Interviewer: What is the target?

Designer: It is a DUF2188 domain-containing protein from Pseudoxanthomonas, possibly just one domain of it. The site spans a helical stretch, neighboring strands and a loop. Every structure and outcome here is computed, so the effects are plausible forecasts that no measurement has confirmed.

Interviewer: The target sequence is MMTFDLFHAPAQDGLYALSINESPPLHFASRGAALSYAVKLATQRQQQGLDYAINIEGGDGRWRLFEGWRLCA

The starting binder, a nanobody numbered sequentially along its chain, is QVQLQESGGGSVQAGGSLRLSCVASGSTFSIMNMDWYRQAPGKQRELVAGINPGGGTRYGDFVKGRFTISRDNAKNTVYLQMDSLKPEDTAVYYCAAWYLSSSYGLFEYWGHGTQVTVSS

This is the structural model for those sequences.
Amino acid sequence: MMTFDLFHAPAQDGLYALSINESPPLHFASRGAALSYAVKLATQRQQQGLDYAINIEGGDGRWRLFEGWRLCA
Amino acid sequence: QVQLQESGGGSVQAGGSLRLSCVASGSTFSIMNMDWYRQAPGKQRELVAGINPGGGTRYGDFVKGRFTISRDNAKNTVYLQMDSLKPEDTAVYYCAAWYLSSSYGLFEYWGHGTQVTVSS
Repeated sequence: MMTFDLFHAPAQDGLYALSINESPPLHFASRGAALSYAVKLATQRQQQGLDYAINIEGGDGRWRLFEGWRLCA
Repeated sequence: QVQLQESGGGSVQAGGSLRLSCVASGSTFSIMNMDWYRQAPGKQRELVAGINPGGGTRYGDFVKGRFTISRDNAKNTVYLQMDSLKPEDTAVYYCAAWYLSSSYGLFEYWGHGTQVTVSS
């Protein structure tokens, strides 16, 4: 399982954090860049039939979970 | 652009059954992950069931085999068969769709919801 956590607001340094599993966050100049990186990796996992989860913090403070799972049992 | 329209909600007695439908507009249905969520008054929205483009399914823990999600790609429709309904299943049920585009990111769409009421 590869899990991506994308925060809505930038940190105080102005960078957008993307956490992948338990690794230290990666930092991006924009929320769109962080999302594009996460989607690129998740798409590769999807093509390999591997699980992934993308958690996105919305502007309302609620997290949205997008889980991809195996295409076959 | 995708629009989702739920139907099939209503009132039933405990132990009864309902079948929800969600029709999606647009040409991308076959690559979409389709989910059902529910939200009862005063509670957070929770996943009920999901079905991926390959037909793989998953369910929230509270479902315990009572609900079945399915899809008909020819009709651009996802279904939720709900059996052995309990009063605690009373909620607004939402259809959601999402997919990934490596060029353009993640797309998410929501229906307006359909009310399910289960009386004891």

How do they meet?

Designer: In the binder's CDR2 loop, Asn52, Gly56 and Arg58 gather around the target's Trp69, and Arg58 also pairs with Glu67. In CDR3, Trp98, Leu106 and Glu108 rest against the target's Phe66, while Leu100 and Ser102 reach the helix.

Interviewer: What does the swap N52R do?

Designer: It is predicted to bind worse. The binder's Asn52 lies against the target's Trp69 and hydrogen-bonds to its backbone. With arginine, the model finds no reliable placement for the binder, perhaps because the longer side chain cannot keep that bond in this setting. The starting sequence remains the working design.

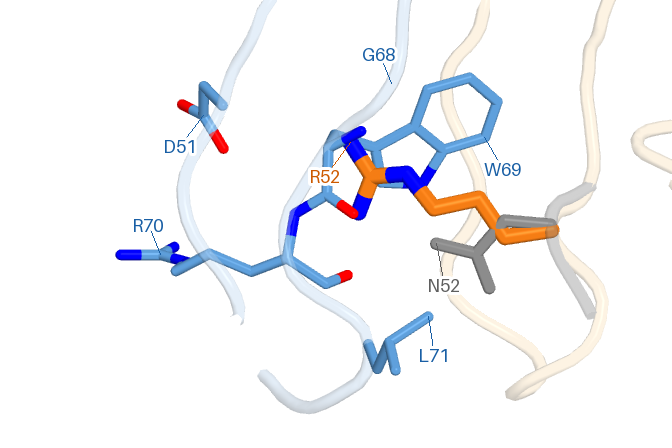
N52R near the target's Gly68, Trp69 and Arg70, with the old side chain gray, the new one orange and target residues blue. Dashes in these pictures mark polar contacts in a single prediction; some don't hold up in repeat predictions, and the text doesn't count them.

Interviewer: And L100P, in CDR3?

Designer: That is expected to be a weaker binder. Leu100 covers the target's Val39, Ala42 and Tyr52, a largely nonpolar patch between helix and strand. Proline has less reach and constrains the backbone, either of which could explain why the pose becomes uncertain. Leucine stays.

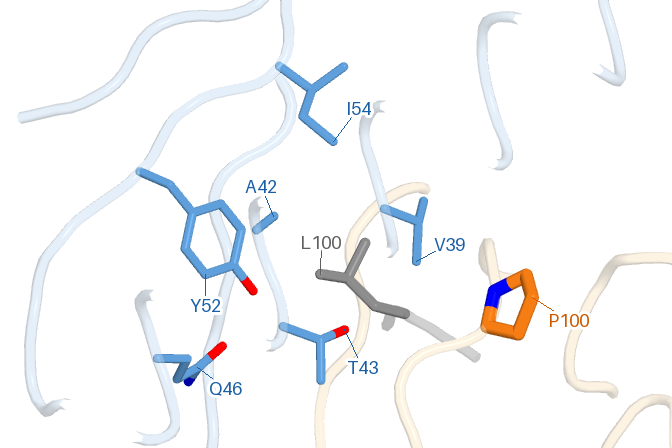
L100P with the target's Val39, Ala42, Thr43 and Tyr52.

Interviewer: What about L106G?

Designer: The swap is predicted to destabilize the complex, so it is dropped. The binder's Leu106 leans on the target's Phe66, and glycine has no side chain to cover that ring. No dependable pose emerges, which suggests that this hydrophobic contact matters.

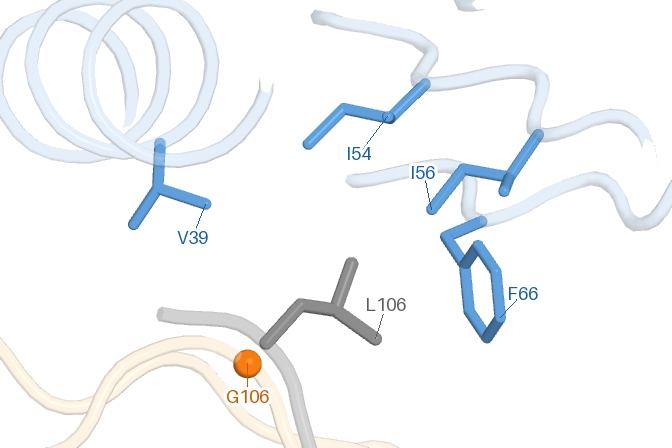
L106G with the target's Val39, Ile54, Ile56 and Phe66.

Interviewer: How does Y104G fare?

Designer: It is predicted to bind better, and it joins the working design. The binder's Tyr104 has no consistent contact with the target, whereas glycine grazes Leu35, Ser36, Val39 and Lys40 on the helix. Such light contacts probably contribute little themselves. More likely, shedding the bulky ring lets the loop settle closer, or glycine allows a more suitable backbone turn.

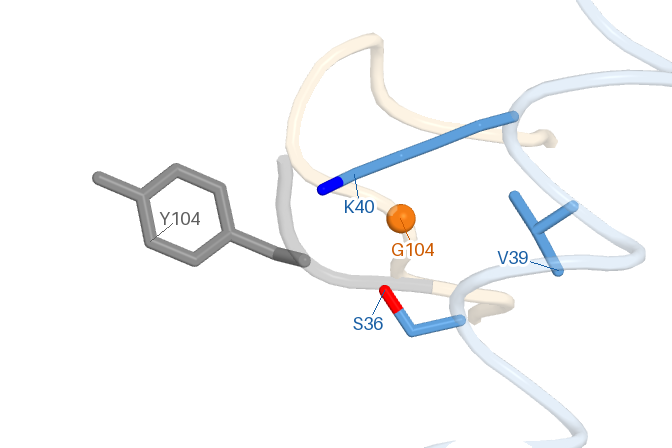
Y104G beside the target's Ser36, Val39 and Lys40.

Interviewer: With Gly104 in place, what does L106M do?

Designer: It is predicted to bind far worse, and is set aside. Leucine's contact with the target's Phe66 gives way to a complex the model cannot place with confidence. Methionine is also hydrophobic, but unbranched and more flexible, so I infer that shape counts here as well as greasiness.

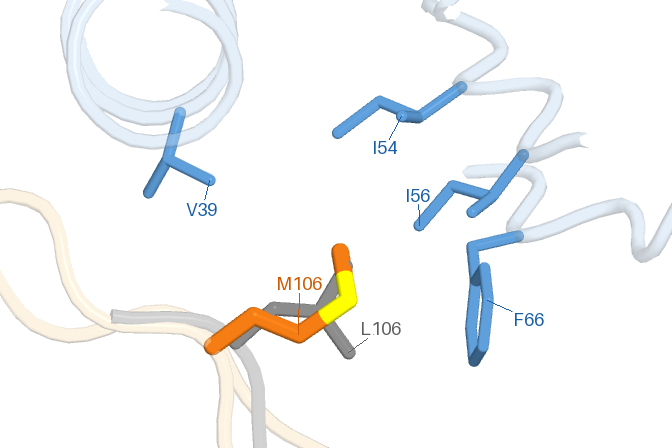
L106M near the target's Val39, Ile54, Ile56 and Phe66.

Interviewer: What happens with G104D?

Designer: Expect a much weaker binder, with no trustworthy pose. Gly104 skims the target's helix from Leu35 to Lys40. Aspartate might seem a partner for Lys40, but it also puts bulk and charge near Leu35 and Val39. Both it and tyrosine trail glycine, which suggests a shortage of room or a need for backbone freedom. Glycine stays.

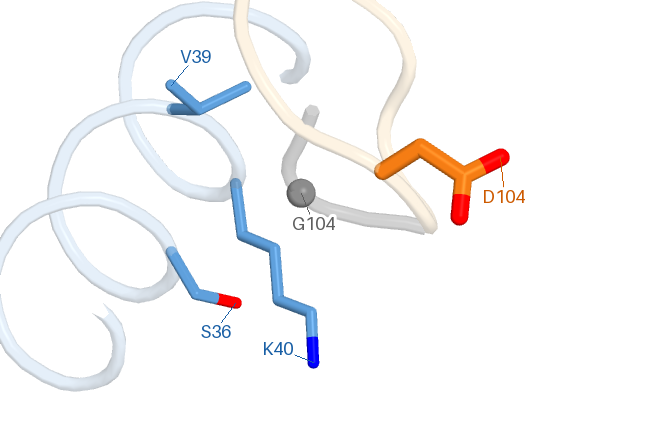
G104D beside the target's Ser36, Val39 and Lys40.

Interviewer: And L100G?

Designer: This is predicted to be severely damaging, so leucine is retained. The swap removes the side chain that lies across the target's Val39, Ala42 and Tyr52, and the binder's position becomes unclear. As with proline, the likely cost is leaving that nonpolar patch poorly filled.

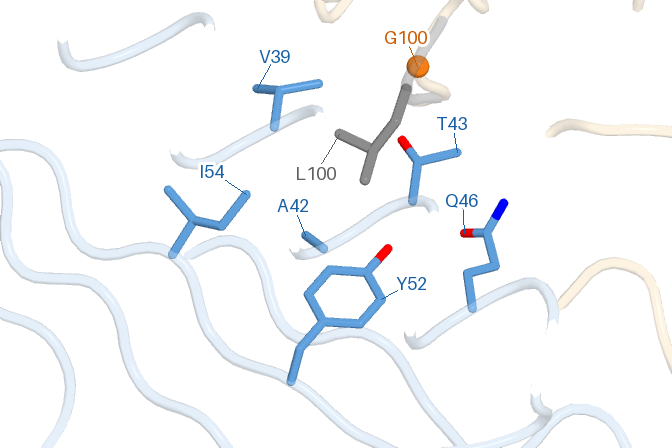
L100G with the target's Val39, Ala42, Tyr52 and Ile54.

Interviewer: Back in CDR2, what comes of R58L?

Designer: It is predicted to destabilize the complex greatly. The binder's Arg58 forms a salt bridge with the target's Glu67 and lies against Trp69. Leucine has neither the charge nor the length to do both jobs, which may be why no convincing pose remains. The working design keeps arginine.

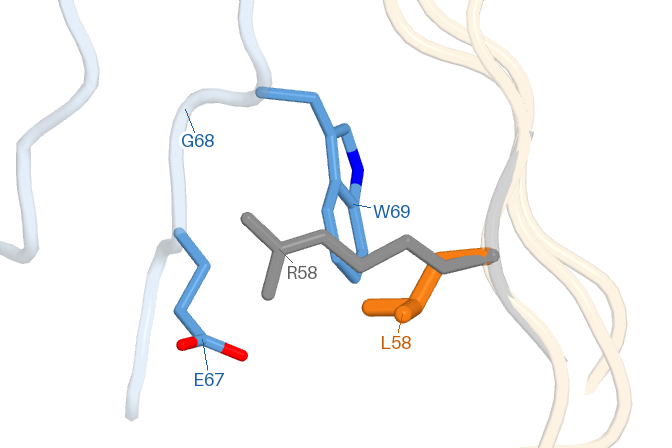
R58L near the target's Glu67, Gly68 and Trp69.

Interviewer: What does N52R do in the current working design?

Designer: Here it is predicted to bind far better, and it is carried forward. In this background, the binder's Asn52 rests on the target's Trp69 without the backbone hydrogen bond it has at the start. Arginine keeps the ring contact and adds a hydrogen bond to the backbone of Glu67, a plausible use of its long reach.

Only Y104G separates this step from the earlier N52R step. My inference is that the CDR3 change adjusts how the binder sits, letting arginine find a partner. A swap's predicted value can depend on the rest of the design.

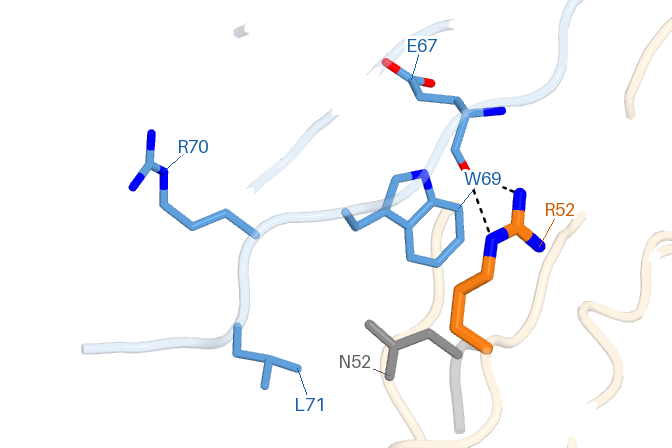
N52R with the target's Glu67, Trp69, Arg70 and Leu71.

Interviewer: With Arg52 present, how about R58H?

Designer: The prediction is for a weaker binder, so it is not kept. Histidine still touches the target's Trp69, but Arg58's salt bridge to Glu67 is gone. Being shorter and mostly uncharged at neutral pH, histidine is probably a poor substitute beside that acidic residue.

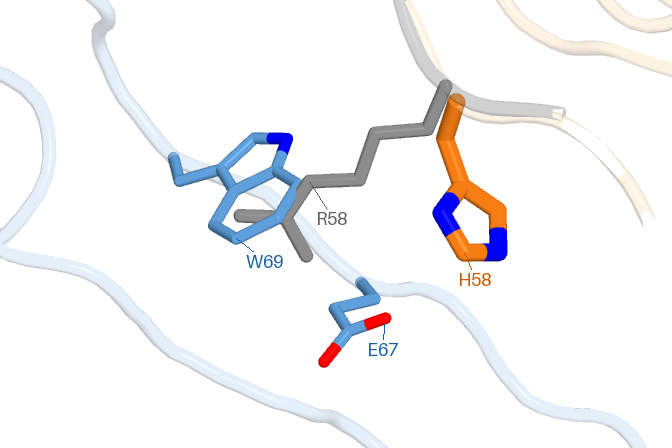
R58H with the target's Glu67 and Trp69.

Interviewer: What is the effect of S103T?

Designer: It is predicted to be tolerated, with essentially no change. Serine and threonine at this binder position both just brush the target's Ser36 and Lys40, so the added methyl group seems to have little to do. Ser103 stays.

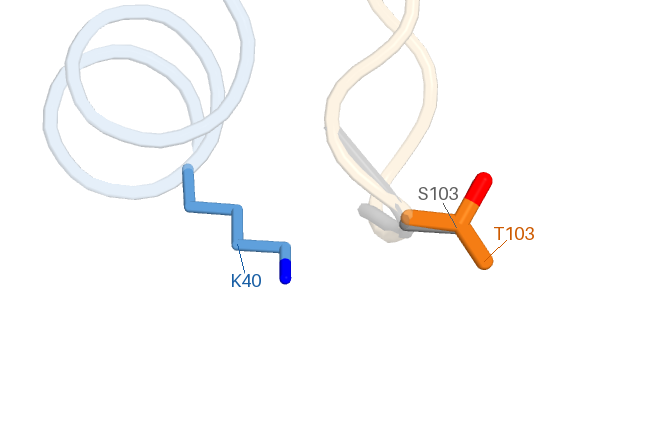
S103T beside the target's Lys40.

Interviewer: And L106N?

Designer: That is predicted to be highly damaging, and is discarded. The binder's Leu106 now contacts the target's Val39 as well as Phe66, while the asparagine variant has no settled pose. Asparagine is close to leucine in size, but its polar amide probably suits those nonpolar neighbors badly. Together with glycine and methionine, it points to a need for both hydrophobicity and fit.

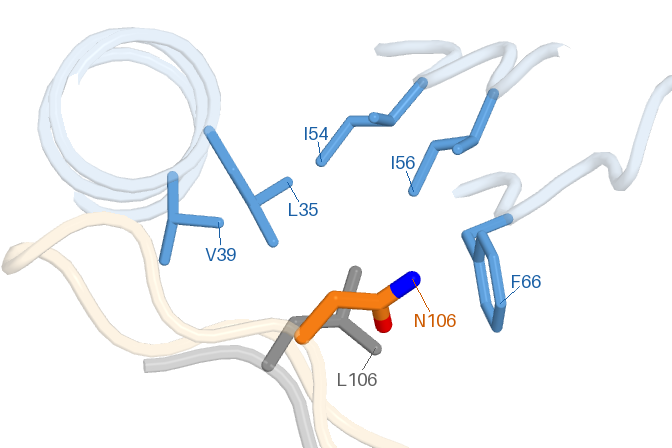
L106N among the target's Leu35, Val39, Ile54, Ile56 and Phe66.

Interviewer: Where does R58M lead?

Designer: To a design predicted to bind worse, so Arg58 remains. Methionine can mimic arginine's hydrocarbon stem and keeps the contact with the target's Trp69, but it cannot form the salt bridge to Glu67. Leucine, histidine and methionine all lack arginine's firm positive charge, a likely shared reason for their results. Leucine's larger penalty comes in a design without Arg52, so the sizes are not directly comparable.

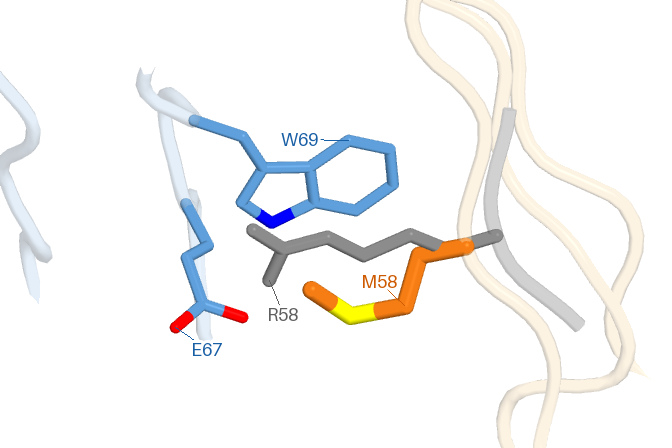
R58M with the target's Glu67 and Trp69.

Interviewer: What does S101T bring?

Designer: It is predicted to be advantageous, and the working design takes it on. The binder's Thr101 makes only glancing contact with the target's Val39 and Thr43, just as serine does, so its own contacts don't explain the gain. Next door, the binder's Leu100 picks up Thr43 and lets go of Ala42. Threonine's branched side chain may steady the loop in a slightly different position, though that is conjecture.

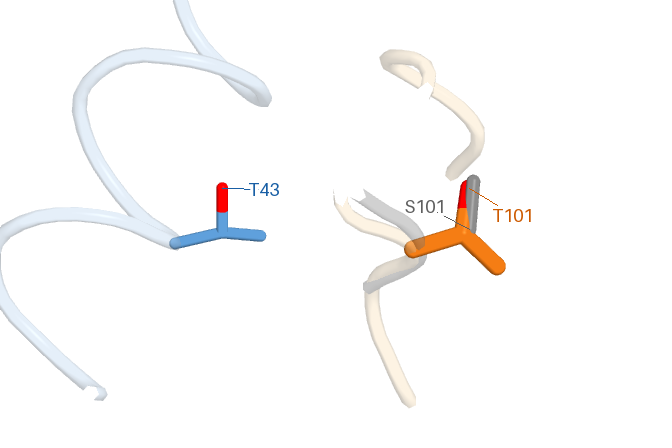
S101T beside the target's Thr43.

Interviewer: How does L100K turn out?

Designer: It is expected to be a far weaker binder, and is left behind. Leu100 at this point nestles among the target's Val39, Thr43, Tyr52 and Ile54. With lysine, the model cannot settle on a pose. The chain is long enough, but it would bring a charge into a mostly nonpolar patch, presumably at the cost of shedding water without gaining a partner.

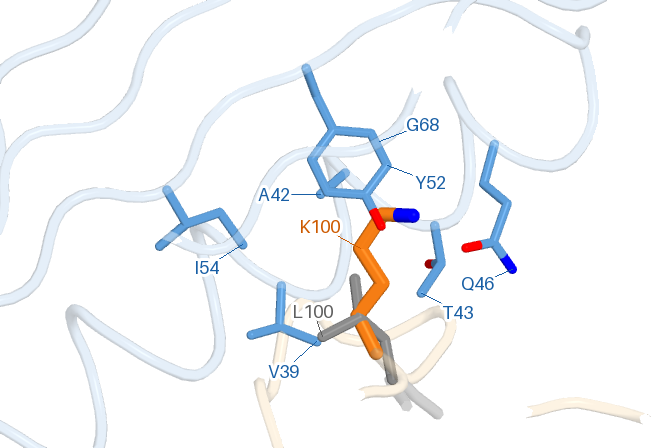
L100K among the target's Val39, Thr43, Tyr52 and Ile54.

Interviewer: What about S102R?

Designer: The model predicts that it strongly destabilizes the complex, so serine stays. The binder's Ser102 only lightly touches the target's Lys40 and Thr43, yet arginine leaves no credible pose. It may crowd the helix or be repelled by Lys40. A position with little contact is not necessarily free to change.

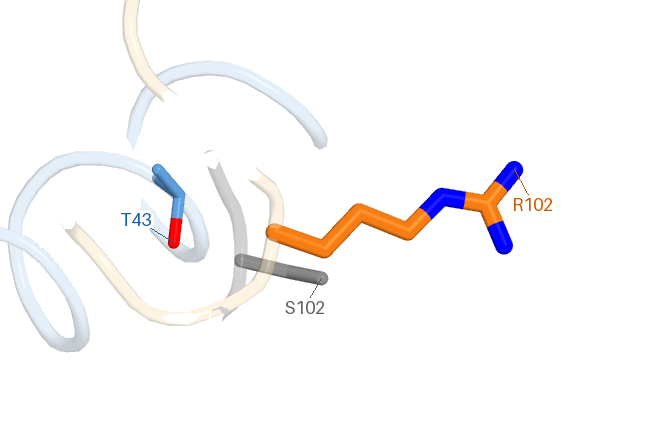
S102R beside the target's Thr43.

Interviewer: And S103G?

Designer: It is predicted to bind about as well as the working design, and is not adopted. Glycine grazes the target's Ser36 and Lys40 as serine does, and the binder's Leu100 regains Ala42 without evident benefit. Since threonine is neutral too, position 103 seems indifferent among these small residues.

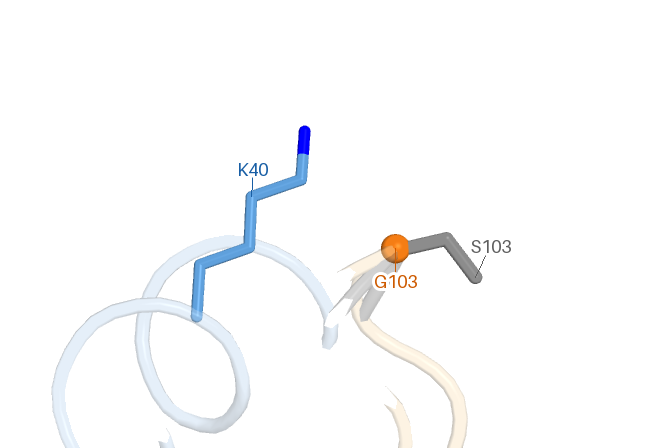
S103G beside the target's Lys40.

Interviewer: Which design comes out best overall?

Designer: The one carrying N52R+S101T+Y104G. It is predicted to bind far better than the start, and its interface is modelled with confidence. Its sequence is QVQLQESGGGSVQAGGSLRLSCVASGSTFSIMNMDWYRQAPGKQRELVAGIRPGGGTRYGDFVKGRFTISRDNAKNTVYLQMDSLKPEDTAVYYCAAWYLTSSGGLFEYWGHGTQVTVSS

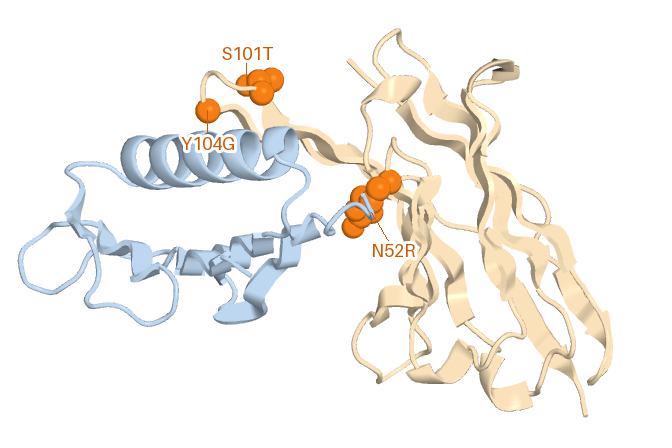
The whole final complex, with the target pale blue, the binder pale orange and the side chains that differ from the start as orange spheres.

Interviewer: What does this target want from a binder?

Designer: The predictions favor a hydrophobic core supplied by CDR3. The binder's Leu100 covers the target's Val39, Thr43, Tyr52 and Ile54, and Leu106 covers Val39 and Phe66. Leucine is preferred to every alternative tried at both positions. The binder's Trp98 lies against the target's Tyr52, Phe66 and Glu67, while Glu108 touches Phe66 and forms a salt bridge with Arg64, though no step tests either residue.

In CDR2, the predictions favor arginines at 52 and 58, both against the target's Trp69. Arg52 hydrogen-bonds to the backbone of Glu67, and its benefit appears only with Gly104 present. Arg58 outdoes its replacements, probably through its charge, although its salt bridge to Glu67 is not seen in the final model.

Along the target's helix, they favor compact binder residues: threonine at 101, serine at 102, serine, threonine or glycine at 103, and glycine at 104. They argue against shrinking or reshaping the leucines, putting polar or charged groups in their place, removing the charge at 58, and placing bulky or charged side chains at 102 or 104.